Side-chain preferences of a minibinder against a YdhG-like protein

The target is a bacterial YdhG-like domain-containing protein, possibly just one domain of it. Its site combines strands bearing several aromatic side chains with loops that add more aromatic rings and charged groups.

Target sequence: MPGWKREFGERLDALITREVPHVRKAVRWNSPFYGIEGQGWFLSFHVFTRYVKVTFFRGARLQPLPPGKGKDEDARWIDIHEDRFEEAEMAAWVRQAAVLPGWAGF

Starting minibinder, 82 residues: MIEFQYGKPDEELQRLFKRNWPEVKRRLLEYVRENEGDDLGGDAENLLEAFEAEGAKPYQVFYFFAIDFGDEAVDYALEVLN

A model of the two together, with the target as the first chain:
């Protein structure tokens, strides 16, 4: 795996753990998931060849709105390209997401 | 008319998806490769392999595939059922 994506993943993991001390982590379908027991999942990310997609399952409830949107009413995302993310904005999104009712899964 | 909808479909629709999974899967990949190129096509193939290895049901795959690669990719795949 290219170094910048590995470094990004480590930075995001550390950021989430710092902002959400009781975070629960899982790996599903080769992808990290972050959630809170009894509350559900709030974030996952998928590592692709050219970028990393960070998905907030209740992203429509975050301010400012993450830019990625589809037909789902709740999910929003942001595509991270080589070492181009705003750590403060990500931290604020994580804090907001962690106090919302999350995605229960299937 | 079969259309992509977020959420868990009824059992009849789940059986239809499972029965037709090989063709639905082929169309999911076809859409991504033709509209997004080989890099994202390879990413889609890898993700589908991960879903299958963990026994994901087609509707679970559709949820993430739509987020990752676009609702239209799932719409395209499901057209074969109409």
């Amino acid at each position: 795996m290219p170094g910048w994506k590995r470094e990004f993943g480590e930075r995001l993991d550390a950021l989430i753990t710092r902002e959400v001390p009781h975070v629960r982590k899982a790996v599903r379908w080769n992808s990290p998931f972050y959630g809170i027991e009894g509350q559900g999942w709030f974030l996952s990310f998928h590592v692709f060849t050219r970028y990393v997609k960070v998905t907030f399952f209740r992203g429509a409830r975050l301010q400012p709105l993450p830019p990625g949107k589809g037909k789902d009413e709740d999910a929003r995302w942001i595509d991270i390209h080589e070492d181009r993310f705003e750590e403060a904005e990500m931290a604020a999104w994580v804090r907001q997401a962690a106090v919302l009712p999350g995605w229960a899964g299937f | 008319m079969i259309e992509f909808q977020y959420g868990k479909p009824d059992e009849e629709l789940q059986r239809l998806f499972k029965r037709n999974w090989p063709e639905v899967k082929r169309r999911l990949l076809e859409y991504v490769r033709e509209n997004e190129g080989d890099d994202l096509g390879g990413d889609a193939e890898n993700l589908l392999e991960a879903f299958e290895a963990e026994g994901a049901k087609p509707y679970q795959v559709f949820y993430f595939f739509a987020i990752d690669f676009g609702d239209e990719a799932v719409d395209y795949a499901l057209e074969v059922l109409n």

The binder's helix 2 runs from target T49 and R50 to target W29. Helix 3 covers target F33, F57, W77 and W103, and helix 4 meets target K71. Every verdict on binding here comes from a prediction, and the structures too are computed rather than measured. Each mutant is made from, and compared with, the best design so far, called the template.

The first mutant, A50->R + D68->N, ranks about level with the start. The arginine keeps alanine's contact with target W29 and also reaches N30. The asparagine retains target F48 but loses aspartate's hydrogen bond to H46 and its contact with K53. The replacements may offset each other or may both matter little, and neither is kept.

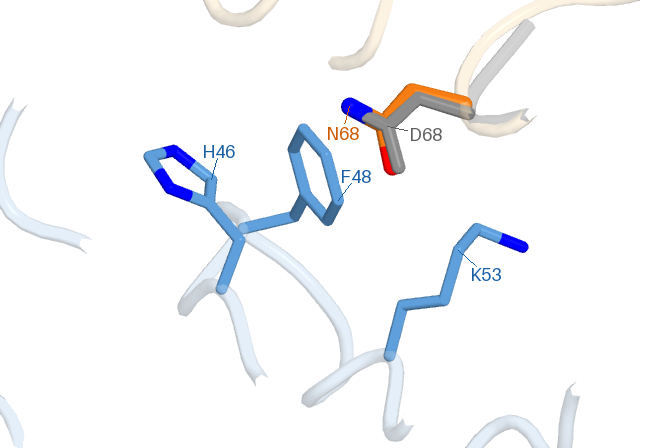
D68->N near target H46, F48 and K53, with the old side chain gray, the new one orange and target residues blue. Throughout, dashed lines are the polar contacts of just the one model drawn; a bond that most other predictions lack is treated as absent in the text.

With Y59->H, predicted affinity rises, and this mutant becomes the template. The tyrosine on helix 3 lies against target F106, whereas histidine has no stable partner. Binder Y63 and F64 also leave F106, while binder Q60 gains target W29. The smaller ring may let the helix settle differently, though the contacts give no clear reason for the gain.

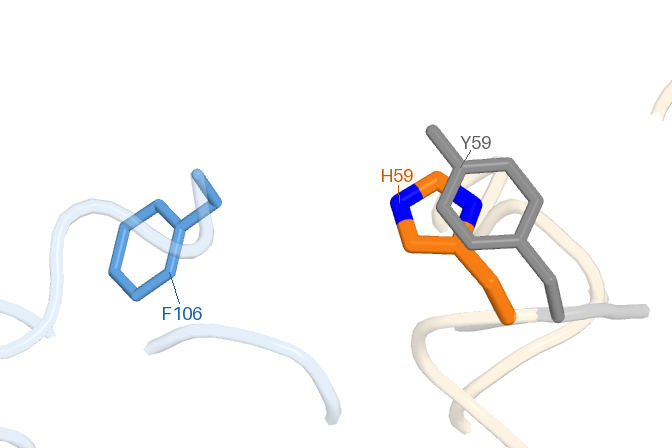
Y59->H beside target F106.

A53->R + F64->I is favored by the calculation, and both replacements join the template. The arginine on helix 2 only grazes target N30, where alanine makes no lasting contact. On helix 3, isoleucine gives up phenylalanine's contact with target H46 but keeps W29, F33, F57 and W103. Elsewhere, the backbone of binder G7 now hydrogen-bonds to target W103, binder H59 bonds to the backbone of target G105, and binder Q60 meets W103, while binder D68 leaves target K53. A smaller hydrophobic side chain may seat the helix better among these rings, but neither replacement can take sole credit.

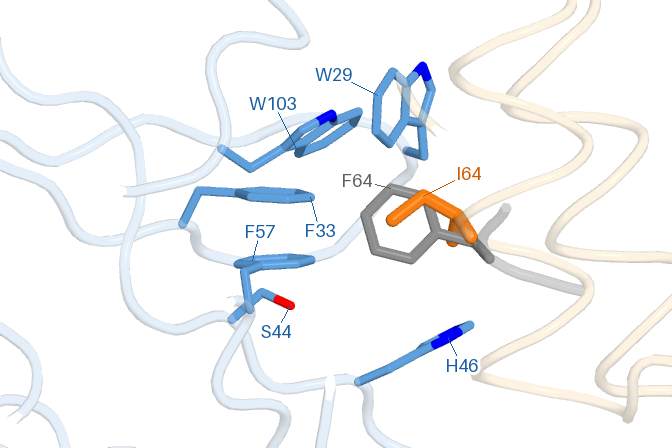
F64->I among target W29, F33, H46, F57 and W103.

L40->M + A50->W leaves predicted affinity about the same, so the template stays. On helix 2, methionine covers target F48 and Y51 just as leucine does. Tryptophan adds target N30 to alanine's contact with W29, while binder E54 loses target R28. The extra bulk brings no evident return.

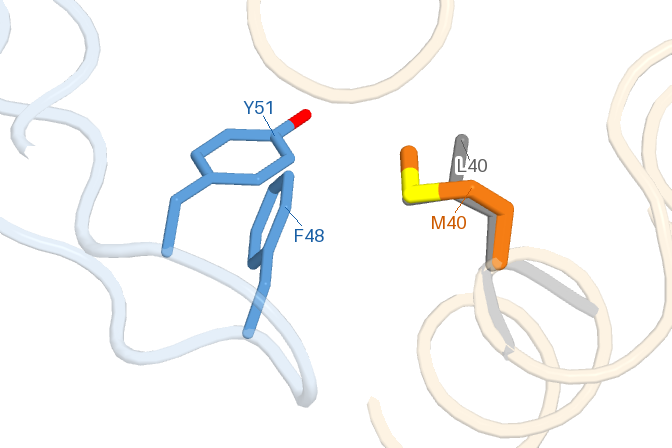
L40->M against target F48 and Y51.

The calculation is indifferent to A50->I + F69->Y, and the pair is not retained. Isoleucine also extends from target W29 to N30, and tyrosine on helix 3 meets target F48 as phenylalanine does. Binder Y63 gains target A75, but other contacts lapse, including the bond from binder H59 to target G105. Position 50 appears to accept very different shapes.

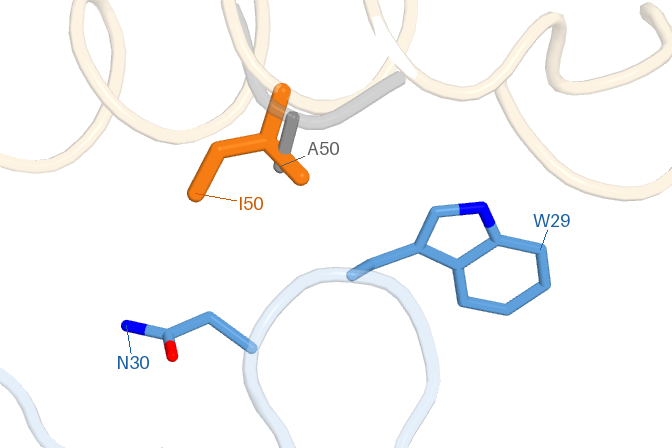
A50->I next to target W29 and N30.

E36->L is computed to be neutral and is left out. Neither glutamate nor leucine at this helix 1 position holds a contact with the target, which probably explains why trading a charge for a hydrocarbon matters so little.

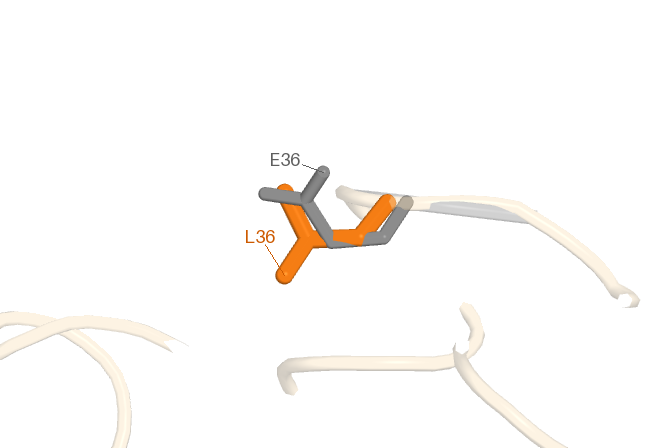
E36->L, with no target residue close enough to draw.

Y63->Q ranks alongside the template without displacing it. The tyrosine on helix 3 spans target F57, D72 and W103, while glutamine keeps only W103 and adds a hydrogen bond to it. The binder backbone loses its bond from G7 to target W103 and gains one from G55 to target W29. New polar contacts may make up for the missing ring.

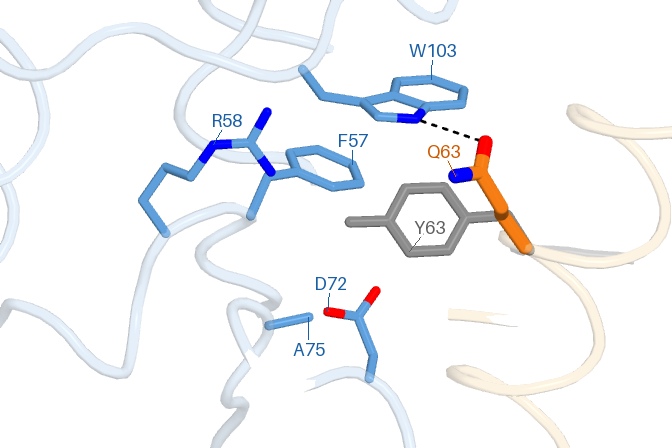
Y63->Q with target F57, D72 and W103.

Predicted affinity hardly moves with I67->V, and isoleucine stays. Valine, shorter by one carbon, still rests on target T55 and W77 but no longer reaches F57 or A75. The contacts it retains on the strands seem sufficient for this part of helix 3.

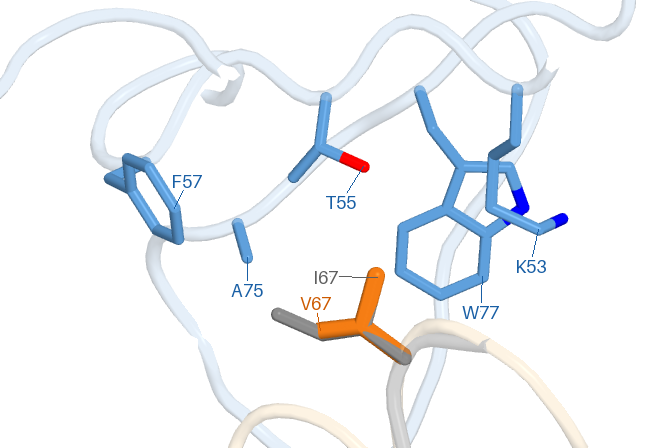
I67->V facing target T55, F57, A75 and W77.

L40->V + D75->P is strongly disfavored by the calculation and is dropped. In the template, binder L40 lies against target F48 and Y51, and binder D75 forms a salt bridge with target K71. The mutant cannot be placed reliably on the target, so its contacts are unknown. Proline removes the charge and, lacking a backbone amide hydrogen, may disrupt helix 4. Valine is shorter than leucine and less suited to a helix. Either or both could be responsible.

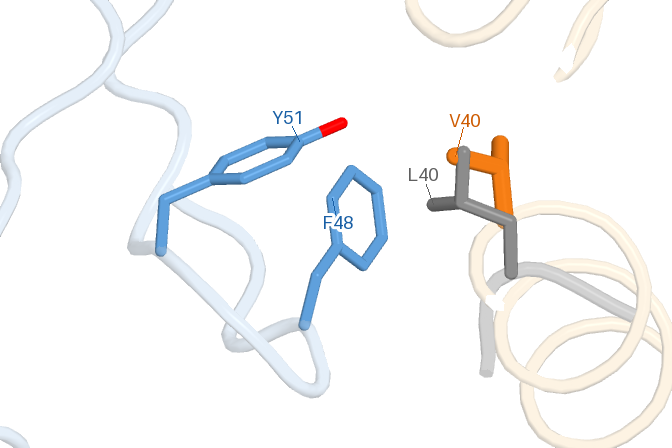
L40->V near target F48 and Y51.

For E54->N + D71->A, predicted affinity falls steeply, and the template stands. Binder E54 on helix 2 hydrogen-bonds to the backbone of target W29, and binder D71 on helix 4 does the same with target K71. The new side chains still touch those residues, but both bonds disappear, as does the glutamate's contact with target R28. Asparagine is probably too short, and alanine's side chain cannot accept a hydrogen bond. Both also remove negative charge beside basic target residues. Their shares of the loss cannot be separated.

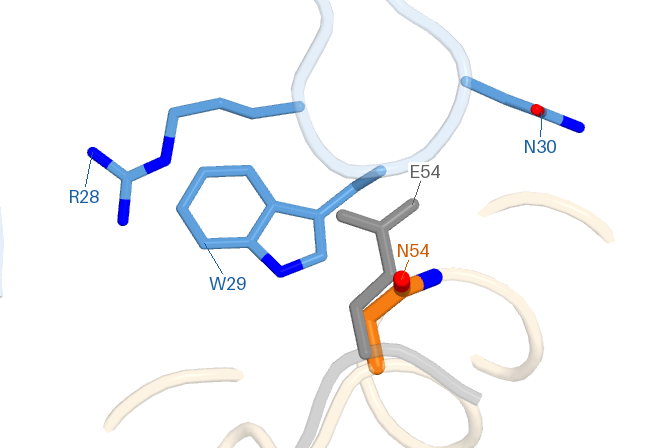
E54->N beside target R28, W29 and N30.

R53->Q makes no real difference to the ranking, so arginine remains. Its glancing contact with target N30 disappears, and binder L40 slips off target Y51. That arginine is dispensable hints that F64->I drives the earlier paired gain, although F64->I is never tested alone.

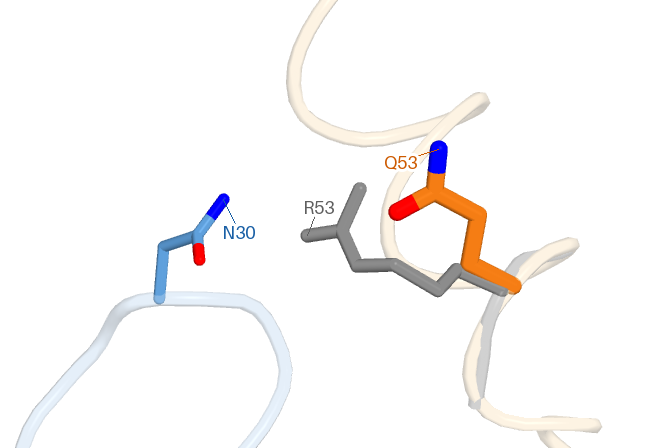
R53->Q near target N30.

H59->N + Y63->N comes out about even and is not carried forward. Position 59 loses its bond to target G105, and position 63 goes from covering target F57, D72 and W103 to merely brushing W103. Binder G7 and Q60 also let go of W103. In apparent compensation, binder E54 forms a salt bridge with target R28, and the backbone of binder G55 bonds to target R28 and W29.

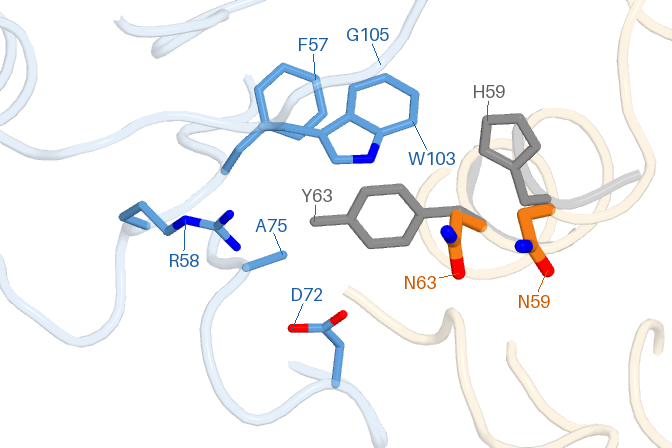
H59->N + Y63->N with target F57, D72, W103 and G105.

With F51->L, predicted affinity holds steady, and the template is unchanged. Leucine on helix 2 leans on target W29 as phenylalanine does, although binder L40 loses target Y51 and binder E54 loses target R28. An aromatic ring does not seem necessary here.

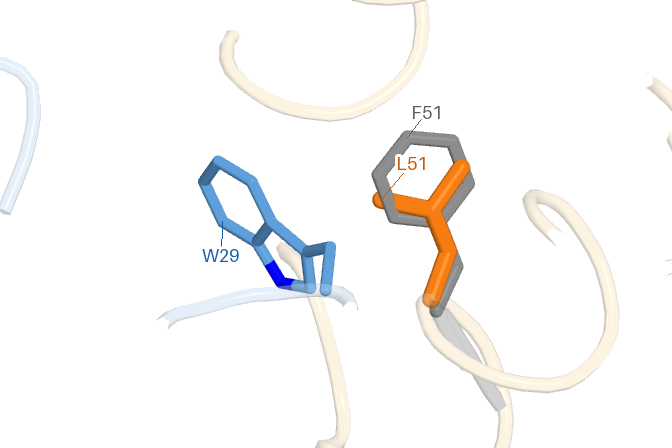
F51->L against target W29.

Y63->F + D68->W is neither favored nor disfavored, and is set aside. Phenylalanine keeps tyrosine's contacts with target F57, D72 and W103, suggesting that the hydroxyl adds little. Tryptophan loses aspartate's hydrogen bond to target H46 but lies across S31, H46 and F48, while binder L47 moves from target H46 to W29. Broader packing may substitute for the bond.

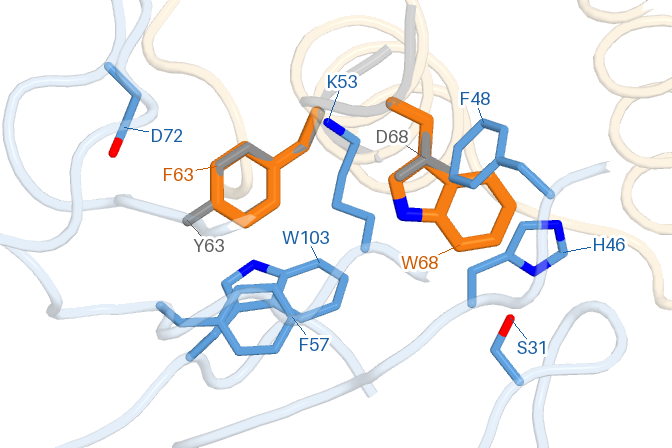
Y63->F + D68->W among target S31, H46, F48, F57, D72 and W103.

F51->M ranks worse, so phenylalanine is kept. Methionine still touches target W29, but binder G7 and Q60 lose target W103, and binder H59 loses its bond to target G105, while binder D68 regains target K53. Similar losses are tolerated in H59->N + Y63->N, though there new bonds form. Since leucine is accepted at 51, the cost may come from methionine's flexible, unbranched chain supporting W29 less firmly.

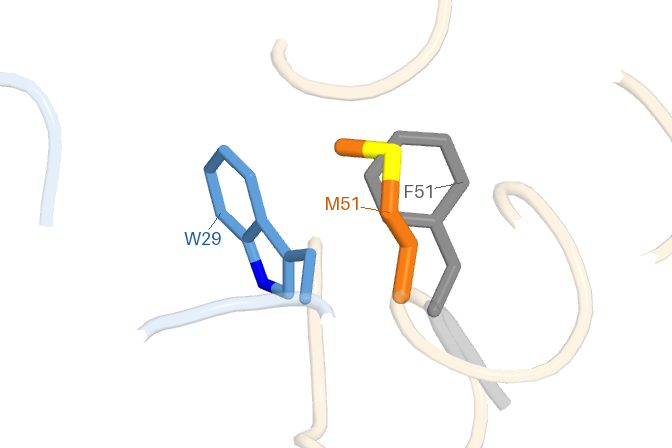
F51->M against target W29.

D43->A is computed to be highly unfavorable and is rejected. The aspartate on helix 2 sits against target F48 and T49, hydrogen-bonding to both the backbone and the side chain of T49. Alanine holds no contact, and the binder shifts, with its D39, L40 and E54 losing their packing against target R50, Y51 and R28, respectively. The carboxylate probably fixes the position of the whole helix.

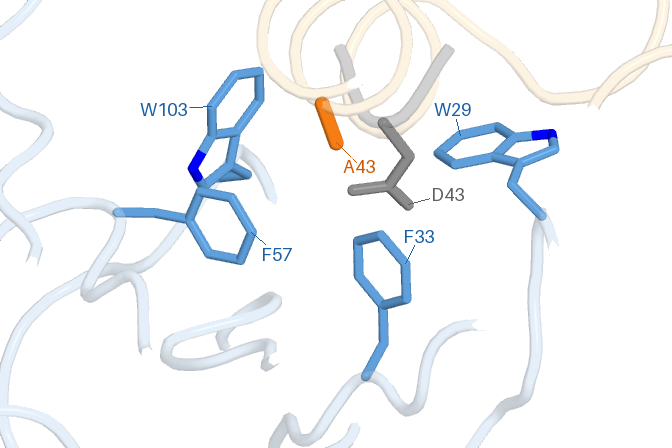
D43->A, with the old binder laid onto the new pose and target W29, F33, F57 and W103 drawn.

D39->E ranks much like the template and is not adopted. Glutamate on helix 2 preserves aspartate's contacts with target T49 and R50, including the salt bridge to R50. Binder H59 gains packing against target G105, and binder L40 loses target Y51. The target's long, flexible arginine can apparently pair with either acid.

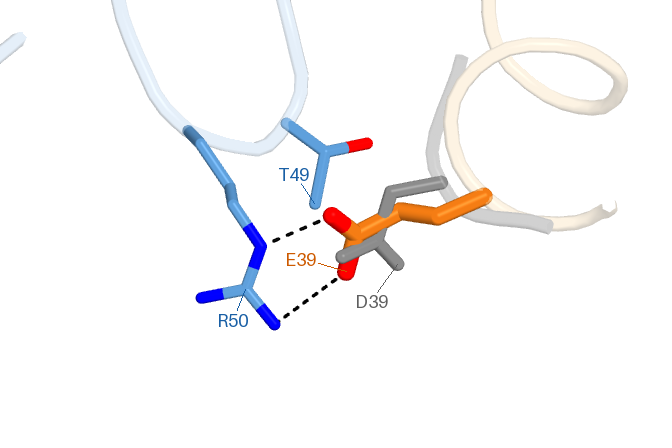
D39->E beside target T49 and R50.

A50->W + I64->Q produces little change in predicted affinity, and neither replacement is kept. Tryptophan again spans target W29 and N30. Glutamine retains isoleucine's contacts with target W29 and F33 but loses F57 and W103. Binder Y6 gains target D72, and binder L47 gains packing against target W29 as binder E54 loses it. Position 64 thus tolerates a polar side chain, at least in this pairing.

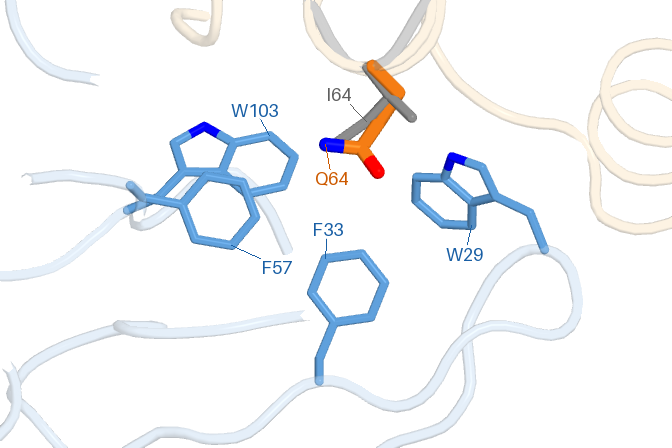
I64->Q among target W29, F33, F57 and W103.

The best design overall carries Y59->H + A53->R + F64->I. It ranks far better than the start, and its interface is predicted with confidence.

Final sequence: MIEFQYGKPDEELQRLFKRNWPEVKRRLLEYVRENEGDDLGGDAENLLEAFEREGAKPHQVFYIFAIDFGDEAVDYALEVLN

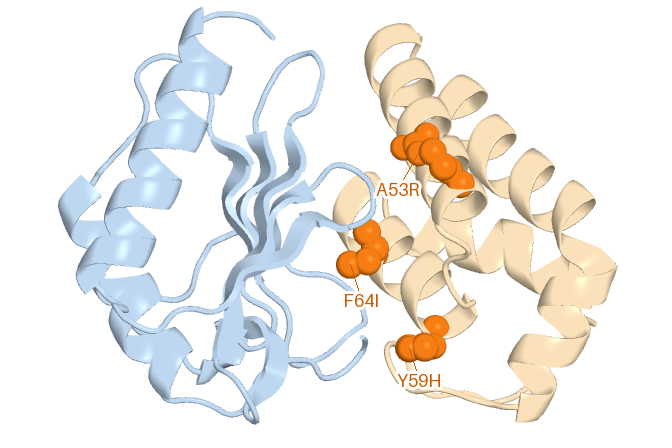
The final complex, with the target pale blue, the binder pale orange and side chains that differ from the start as orange spheres.

Against this target, the predictions favor a binder with acidic side chains that hydrogen-bond to the backbone of the target's loops. The clearest case is binder D43 at target T49. Binder E54 at target W29 and binder D71 at target K71 are also worth keeping, as are binder L40 and D75, though the evidence for these comes from paired replacements. Either acid serves at binder position 39, opposite target R50.

Between these anchors, the predictions favor phenylalanine or leucine at binder position 51, isoleucine or valine at 67, and histidine over tyrosine at 59. Isoleucine at 64 suits the target's aromatic cluster, with either arginine or glutamine at 53. Binder positions 36, 50, 63 and 68 accept quite different side chains without a computed gain. The changes to avoid are alanine at 43, methionine at 51, and the pairs E54->N + D71->A and L40->V + D75->P.